The target is an archaeal NusA-like transcription termination signal-binding factor.

Target sequence: MRAFDTQTIRDIIQFEKLSKCSVVDSVFDGDTLYFVVKTKNIYDLIGKDGANIKRISAKVGKNLKVYLYSKDLNRFLSNVFQRKVKRFEVYEEDGRKMIRLFVLSRDKRFIVGQKGNNIKIMGEFLKRQFSITKIDIVELK

Starting binder: MKAKFTIKNYDGGVFEASFSSKNLSAALKFLKEGVNILDESPLKEIEKILMYEDENGIYRAKITFKKIKQ

Modelled complex:
Amino acid sequence: MRAFDTQTIRDIIQFEKLSKCSVVDSVFDGDTLYFVVKTKNIYDLIGKDGANIKRISAKVGKNLKVYLYSKDLNRFLSNVFQRKVKRFEVYEEDGRKMIRLFVLSRDKRFIVGQKGNNIKIMGEFLKRQFSITKIDIVELK
Amino acid sequence: MKAKFTIKNYDGGVFEASFSSKNLSAALKFLKEGVNILDESPLKEIEKILMYEDENGIYRAKITFKKIKQ
Repeated sequence: MRAFDTQTIRDIIQFEKLSKCSVVDSVFDGDTLYFVVKTKNIYDLIGKDGANIKRISAKVGKNLKVYLYSKDLNRFLSNVFQRKVKRFEVYEEDGRKMIRLFVLSRDKRFIVGQKGNNIKIMGEFLKRQFSITKIDIVELK
Repeated sequence: MKAKFTIKNYDGGVFEASFSSKNLSAALKFLKEGVNILDESPLKEIEKILMYEDENGIYRAKITFKKIKQ
């Protein structure tokens, strides 16, 4: 069960005012706010060399990571993992929807993140937005 | 998108606006709009904002606020 508290809702509202983007979903890991956003131009949100997102982060007072929303799972995975995932498969086991990510061994650390934090956060978004129950990572060599 | 809205009055001029929906975006929209309206009201102060998903997959959003006496 997942709860959004007062500070998280306030942070979302502040971010939307500063960015002019709409927040679809959010996770806070104690240090970084992860937002799934709707925008017509993600590059404007980021800005040259990340200048705009850094400006917004400073005003919110928390580290920010943003991901472009898509209702299409394949496109959302591409938005999140970009070129770090070579391919992905969607499959079902016992009626549960799952994904398998195929990555080069050298890229696995970027997908998993420090102490597995990145894959954990992405798993929460994938569960809520696409009903994905498990993420498997397959190393390619 | 199915929605249910209620307002409850508690002792001491404390109110709770509640909204429920199977749609996360709708529940978030309720909170965002409610906070904006209440923040623009000089006689009301938000005390608590909460949203959670219940066991049936319904998002339940609540704003607790009080009337400020002048």

All structures and outcomes below come from a computational model; they are plausible predictions that no measurement has checked.

## Variant 1

Problem: What happens with isoleucine in place of Leu24, in the binder's first helix, and leucine in place of Ile49, in its third strand?

Solution: The pair is predicted to weaken binding sharply. In the parent, here the starting design, Leu24 grazes target Val24, Asp25 and Gln129, while Ile49 rests against target Thr6 and Ile9. Both swaps merely move a branch point, but the variant has no reliable pose to explain the loss.

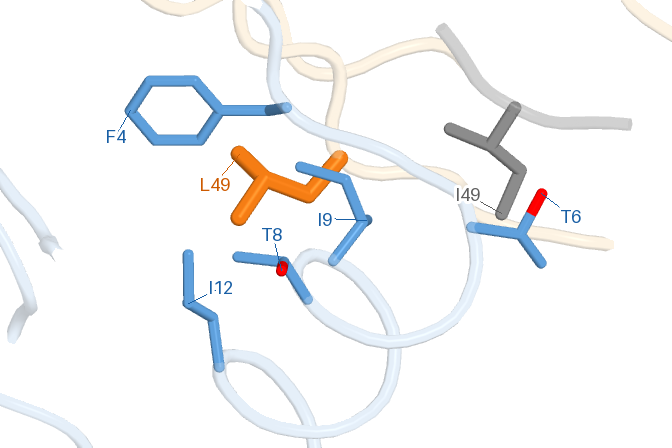
Leucine in place of Ile49, overlaid on the parent's pose near target Thr6 and Ile9, with the old side chain gray, the new orange and target residues blue. These views use one predicted model apiece and draw its polar contacts as dashes; only those that persist from model to model count as bonds in the text.

## Variant 2

Problem: How does the helix take tryptophan in place of Ser25, isoleucine in place of Val35 and tyrosine in place of Asp39?

Solution: The variant comes out far behind in the prediction, with no dependable pose. Tyrosine cannot keep Asp39's salt bridge to target Arg10, and the other swaps may crowd target Val24 and Ile13.

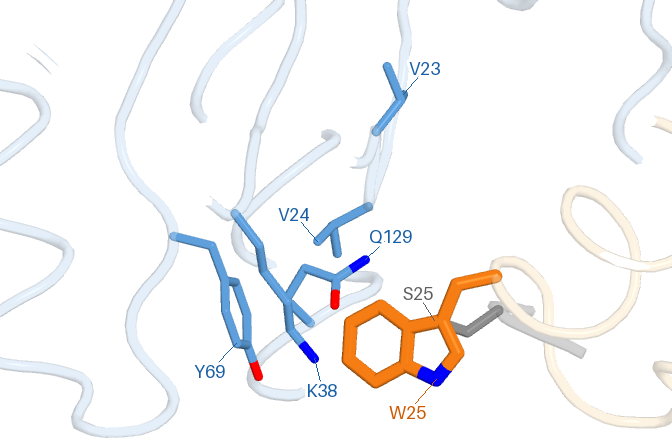
Tryptophan in place of Ser25, near target Val23, Val24 and Gln129.

## Variant 3

Problem: What about arginine in place of Lys32, tryptophan in place of Asp39 and, on the third strand, valine in place of Ile46?

Solution: The set is computed to be unfavorable. The parent's Lys32 pairs with target Glu16 and hydrogen-bonds to the target's Val23 backbone, while Ile46 only skims target Arg10. The new pose is uncertain, but Arg10 again loses its acidic partner, a possible cause.

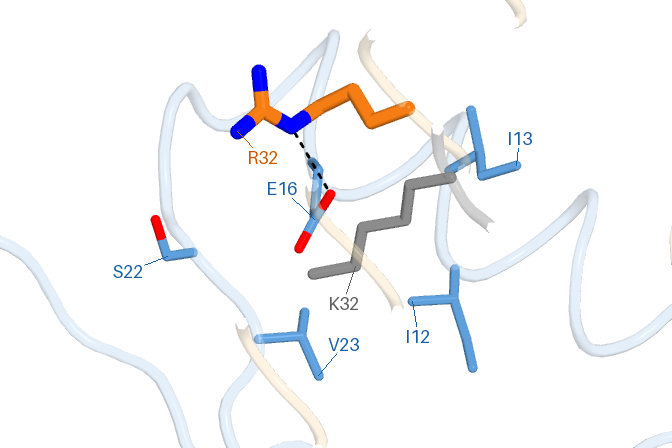
Arginine in place of Lys32, near target Glu16 and Val23.

## Variant 4

Problem: What follows from leucine in place of both Ile49 and Met51 on that strand?

Solution: Predicted binding is essentially unchanged, and the parent stays. These positions keep their packing and their backbone hydrogen bonds, to target Thr6 and Phe4 respectively. Leucine's tolerance at 49 casts suspicion on Ile24 in the first variant.

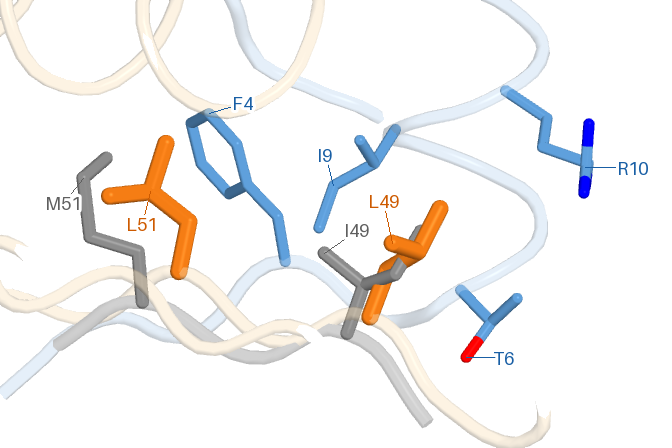
Leucine in place of Ile49 and Met51, beside target Phe4, Thr6 and Ile9.

## Variant 5

Problem: How do asparagine in place of Ser25 and, on the strand, glutamate in place of Leu50 fare?

Solution: They are predicted to strengthen binding, giving a new parent. Position 25 still brushes target Val24, and position 50 brushes target Phe4 but no longer Ala3. Such faint contacts do not explain the gain.

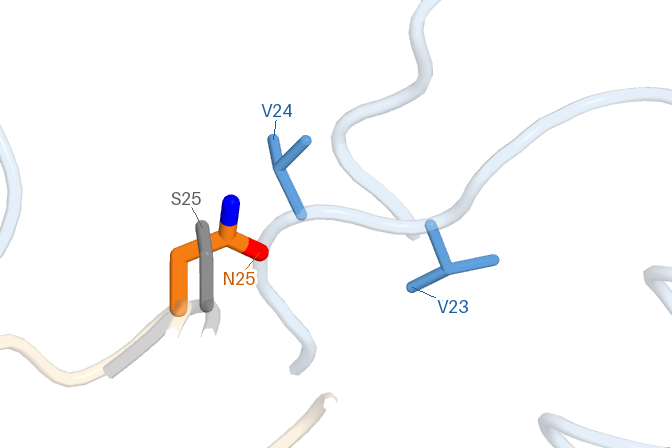
Asparagine in place of Ser25, beside target Val23 and Val24.

## Variant 6

Problem: What does phenylalanine in place of both Leu24 and Leu28 do for the helix?

Solution: This variant comes out ahead in the prediction and becomes the parent. Phe24 adds target Phe4 to its contacts with Asp25 and Arg128. Phe28 reaches beyond target Phe4 and Val24 to Ile12 and Val23, suggesting that a broad ring fills this hydrophobic patch better.

Binder Asn25 also gains a hydrogen bond to target Gln129, and binder Glu53 a salt bridge to target Lys127, though binder Tyr59 leaves target Arg128.

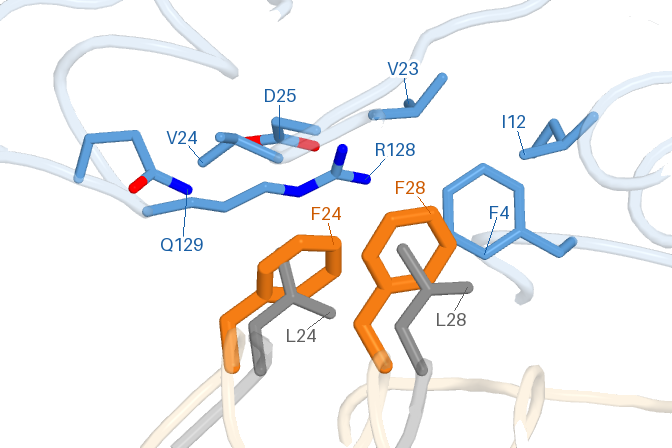
Phenylalanine in place of Leu24 and Leu28, among target Phe4, Ile12, Val23, Asp25 and Arg128.

## Variant 7

Problem: What is the effect of leucine in place of Asn25 and phenylalanine in place of Lys32?

Solution: Binding is predicted to weaken greatly, and no trustworthy pose emerges. Nonpolar side chains cannot reproduce Asn25's hydrogen bond to target Gln129 or Lys32's bonds to target Glu16 and Val23. Either loss could matter.

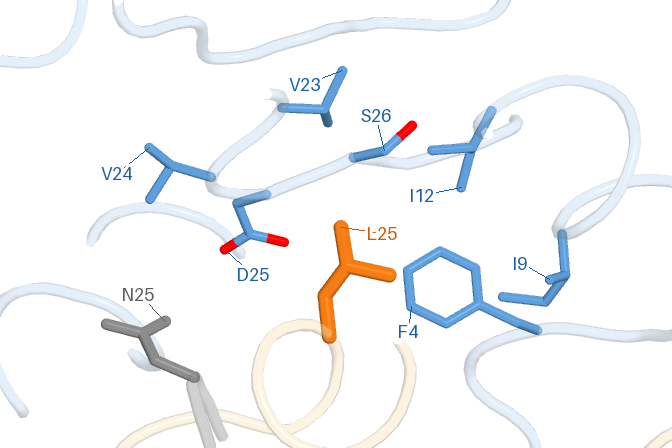
Leucine in place of Asn25, overlaid on the parent's pose near target Val24 and Asp25.

## Variant 8

Problem: Where do leucine in place of Phe28 and serine in place of Ile49 leave the design?

Solution: It comes out level in the prediction, so the parent is kept. Leu28 holds only target Phe4, and binder Met51 loses its backbone bond to that residue. Ser49 gives up target Ile9 but hydrogen-bonds to target Thr6 through its hydroxyl. Those bonds, with new packing by binder Lys32, Val35 and Ile46, may compensate.

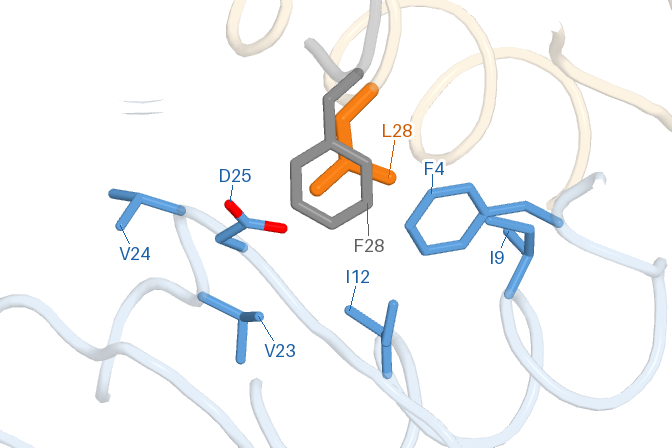
Leucine in place of Phe28, near target Phe4, Ile12, Val23 and Val24.

## Variant 9

Problem: What if leucine in place of Phe28 comes with aspartate in place of Glu53, on the third strand?

Solution: This combination is computed to be unfavorable. Asp53 keeps the salt bridge to target Lys127, whereas Leu28 abandons target Ile12, Val23 and Val24. Uncompensated loss of packing is the likelier cause, although neither swap is tested alone.

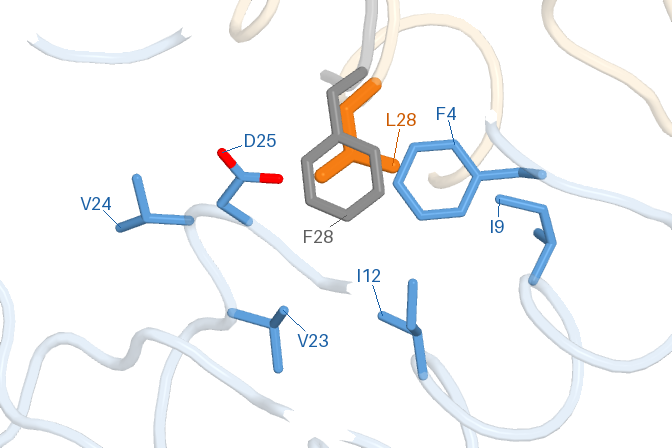
Leucine in place of Phe28, facing target Phe4, Ile12 and Val24.

## Variant 10

Problem: How does the interface respond to histidine in place of Phe24 and glutamate in place of Ile49?

Solution: The prediction puts this variant far behind. His24 gains hydrogen bonds to target Asp25 and Arg128 but loses target Phe4. Glu49 gains a salt bridge to target Arg10 but loses the backbone pairing with target Thr6. The new bonds may not repay the cost of stripping water from polar groups, especially a charge beside target Ile9.

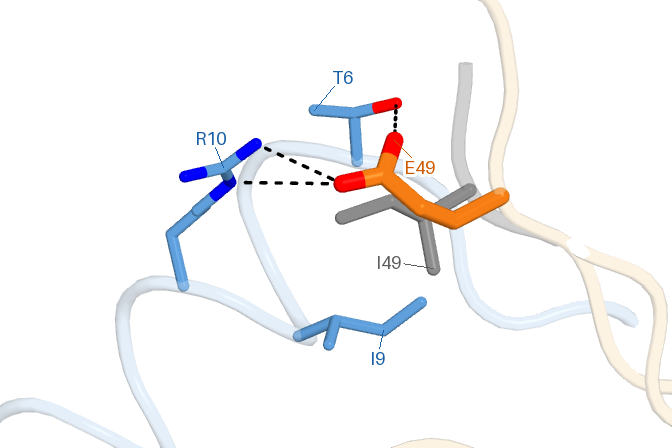
Glutamate in place of Ile49, near target Thr6, Ile9 and Arg10.

## Variant 11

Problem: What results from leucine in place of Phe28 with isoleucine in place of Asp39?

Solution: The swaps are computed to be strongly unfavorable. Leu28 again holds only target Phe4, Ile39 merely grazes target Arg10 and Lys17, and binder Ile49 loses its backbone pairing with target Thr6. Extra helix packing does not rescue it. Since the other Leu28 variants fare better, the missing Arg10 salt bridge probably contributes.

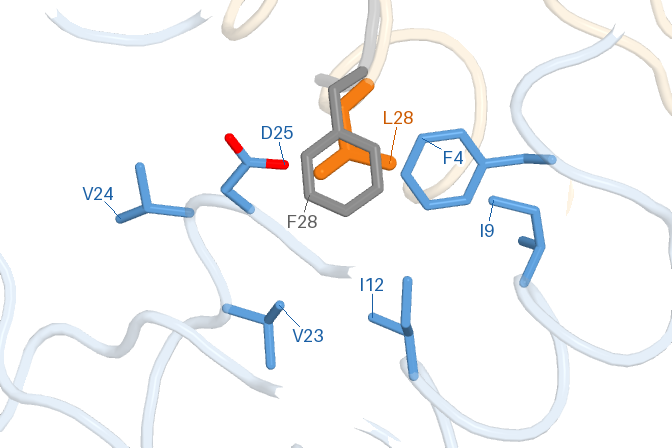
Leucine in place of Phe28, with target Phe4, Ile9 and Ile12 nearby.

## Variant 12

Problem: What about methionine in place of Leu31, arginine in place of Lys32 and, on the strand, arginine in place of Tyr52?

Solution: A large weakening of binding is predicted. Met31 still meets target Ile9. Arg32 keeps target Glu16 but loses the bond to the target's Val23 backbone, which may suit lysine's compact tip better. Position 52 trades target Met1 for Ala3, and binder Glu53 ends up near target Glu124, a probable repulsion.

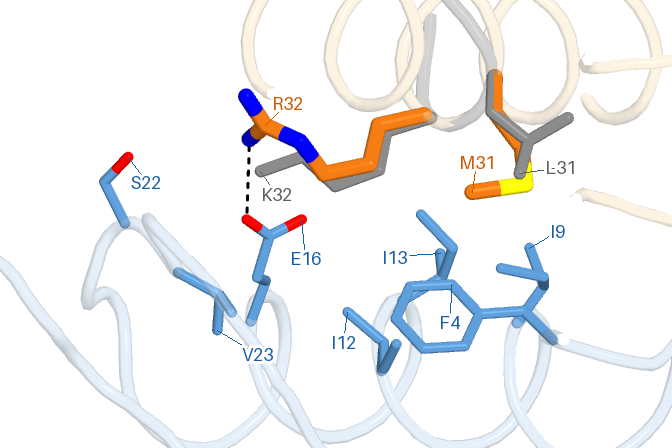
Methionine in place of Leu31 and arginine in place of Lys32, near target Ile9, Glu16 and Val23.

## Variant 13

Problem: How do isoleucine in place of Ala17, on the second strand, and leucine in place of both Ile49 and Glu50 perform?

Solution: Together they are computed to be favorable and are carried forward. Position 17 has no stable target contact, Leu49 reproduces isoleucine's contacts, and Leu50 lightly touches target Ala3, Phe4 and Ile9. Binder Phe24 leaves target Phe4 and joins binder Glu53 and Tyr59 against target Met1. This added packing may help, but no single swap can be credited.

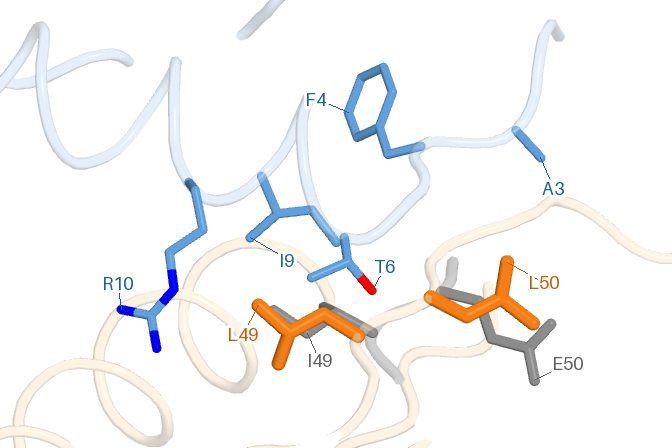
Leucine in place of Ile49 and Glu50, near target Ala3, Phe4, Thr6 and Ile9.

## Variant 14

Problem: What comes of alanine in place of Ile37, in the helix, and leucine in place of Met51?

Solution: The prediction shows little difference, and the parent stands. Position 37 lies off the interface, while Leu51 again preserves both packing and backbone bonding with target Phe4.

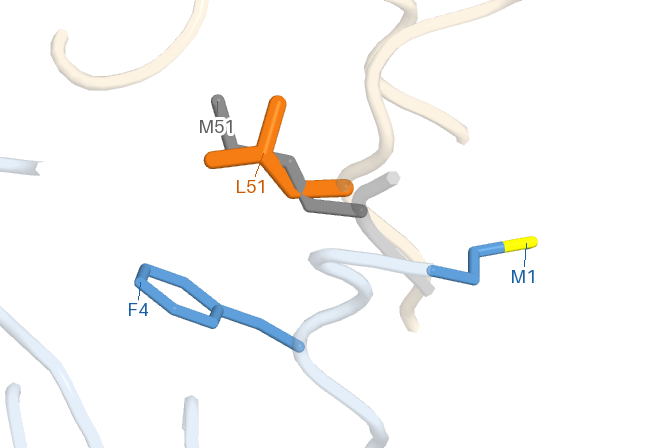
Leucine in place of Met51, beside target Met1 and Phe4.

## Variant 15

Problem: What happens with alanine in place of Leu31 and, on the third strand, serine in place of Lys48?

Solution: The variant falls behind in the prediction. Ala31 still touches target Ile9, and position 48 still skims target Thr6. However, binder Leu49 loses its backbone pairing with Thr6, and packing shifts elsewhere. Alanine may leave a gap that lets the interface slip.

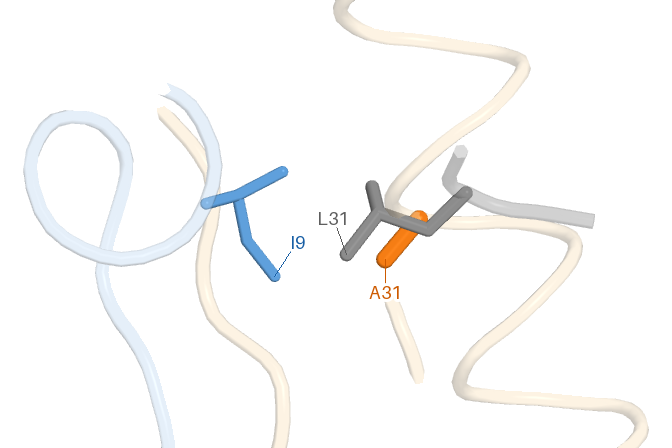
Alanine in place of Leu31, opposite target Ile9.

## Variant 16

Problem: How do tryptophan in place of Phe24, isoleucine in place of Leu31 and arginine in place of Met51 fare?

Solution: They are predicted to weaken binding severely, leaving the pose unresolved. Tryptophan may be too large beside target Met1, Asp25 and Arg128, isoleucine may fit target Ile9 poorly, and arginine brings charge to a hydrophobic contact with target Phe4.

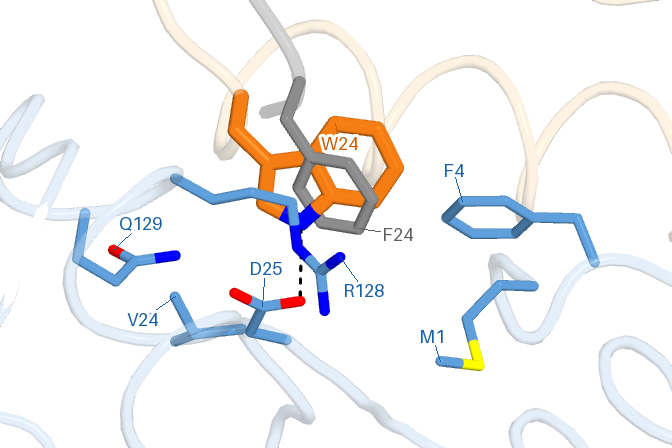
Tryptophan in place of Phe24, near target Met1, Asp25 and Arg128.

## Variant 17

Problem: What follows from tyrosine in place of Leu49, methionine in place of Leu50 and aspartate in place of Glu53?

Solution: The computed effect is highly unfavorable. The binder shifts, all three positions lose steady target contact, and binder Met51 parts from target Phe4. Binder Thr6 and Ile7 now meet the target's Thr6 instead. Tyrosine may be too bulky to let the third strand pair.

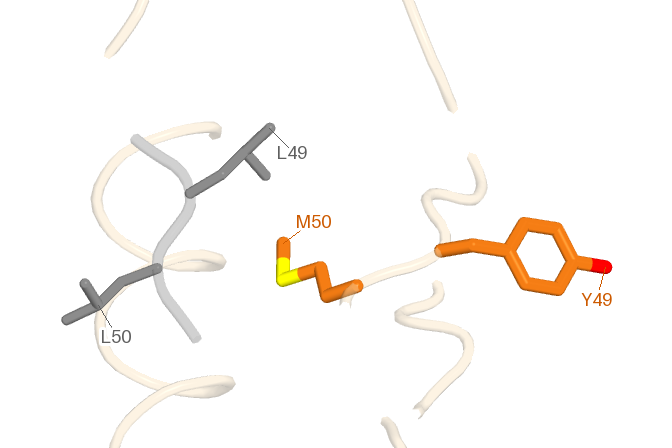
Tyrosine in place of Leu49 and methionine in place of Leu50, with the old binder overlaid on the new pose and no target residue close enough to draw.

## What the predictions favor

Variant 13 is the best overall, far ahead of the start in the prediction and with a confidently modelled interface. It carries Ile17, Phe24, Asn25, Phe28 and Leu49, with position 50 back to leucine.

Final binder: MKAKFTIKNYDGGVFEISFSSKNFNAAFKFLKEGVNILDESPLKEIEKLLMYEDENGIYRAKITFKKIKQ

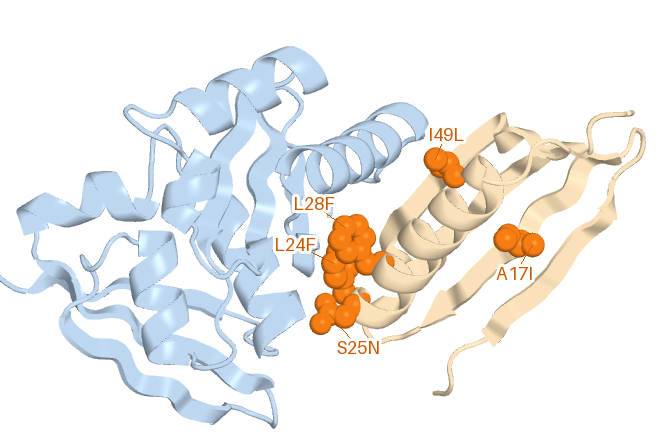
The final complex, with the target pale blue, the binder pale orange and side chains that differ from the start as orange spheres.

On the binder's helix, the predictions favor phenylalanine at 24, against target Met1, Asp25 and Arg128, and at 28, over target Phe4, Ile12, Val23 and Val24. Leu31 and Val35 cover target Ile9 and Ile13. Around this core, binder Asn25, Lys32 and Asp39 supply polar partners for target Gln129, Glu16 and Arg10.

On the strand, they favor backbone pairing of positions 49 and 51 with target Thr6 and Phe4, supported by leucine or isoleucine at 49 and methionine or leucine at 51. Binder Glu53 adds a salt bridge to target Lys127.

Although every variant combines swaps, the predictions argue against hydrophobic residues at binder positions 25, 32 and 39, arginine at 32, charge at 49 or 51, and rings as large as tryptophan at 24 or tyrosine at 49.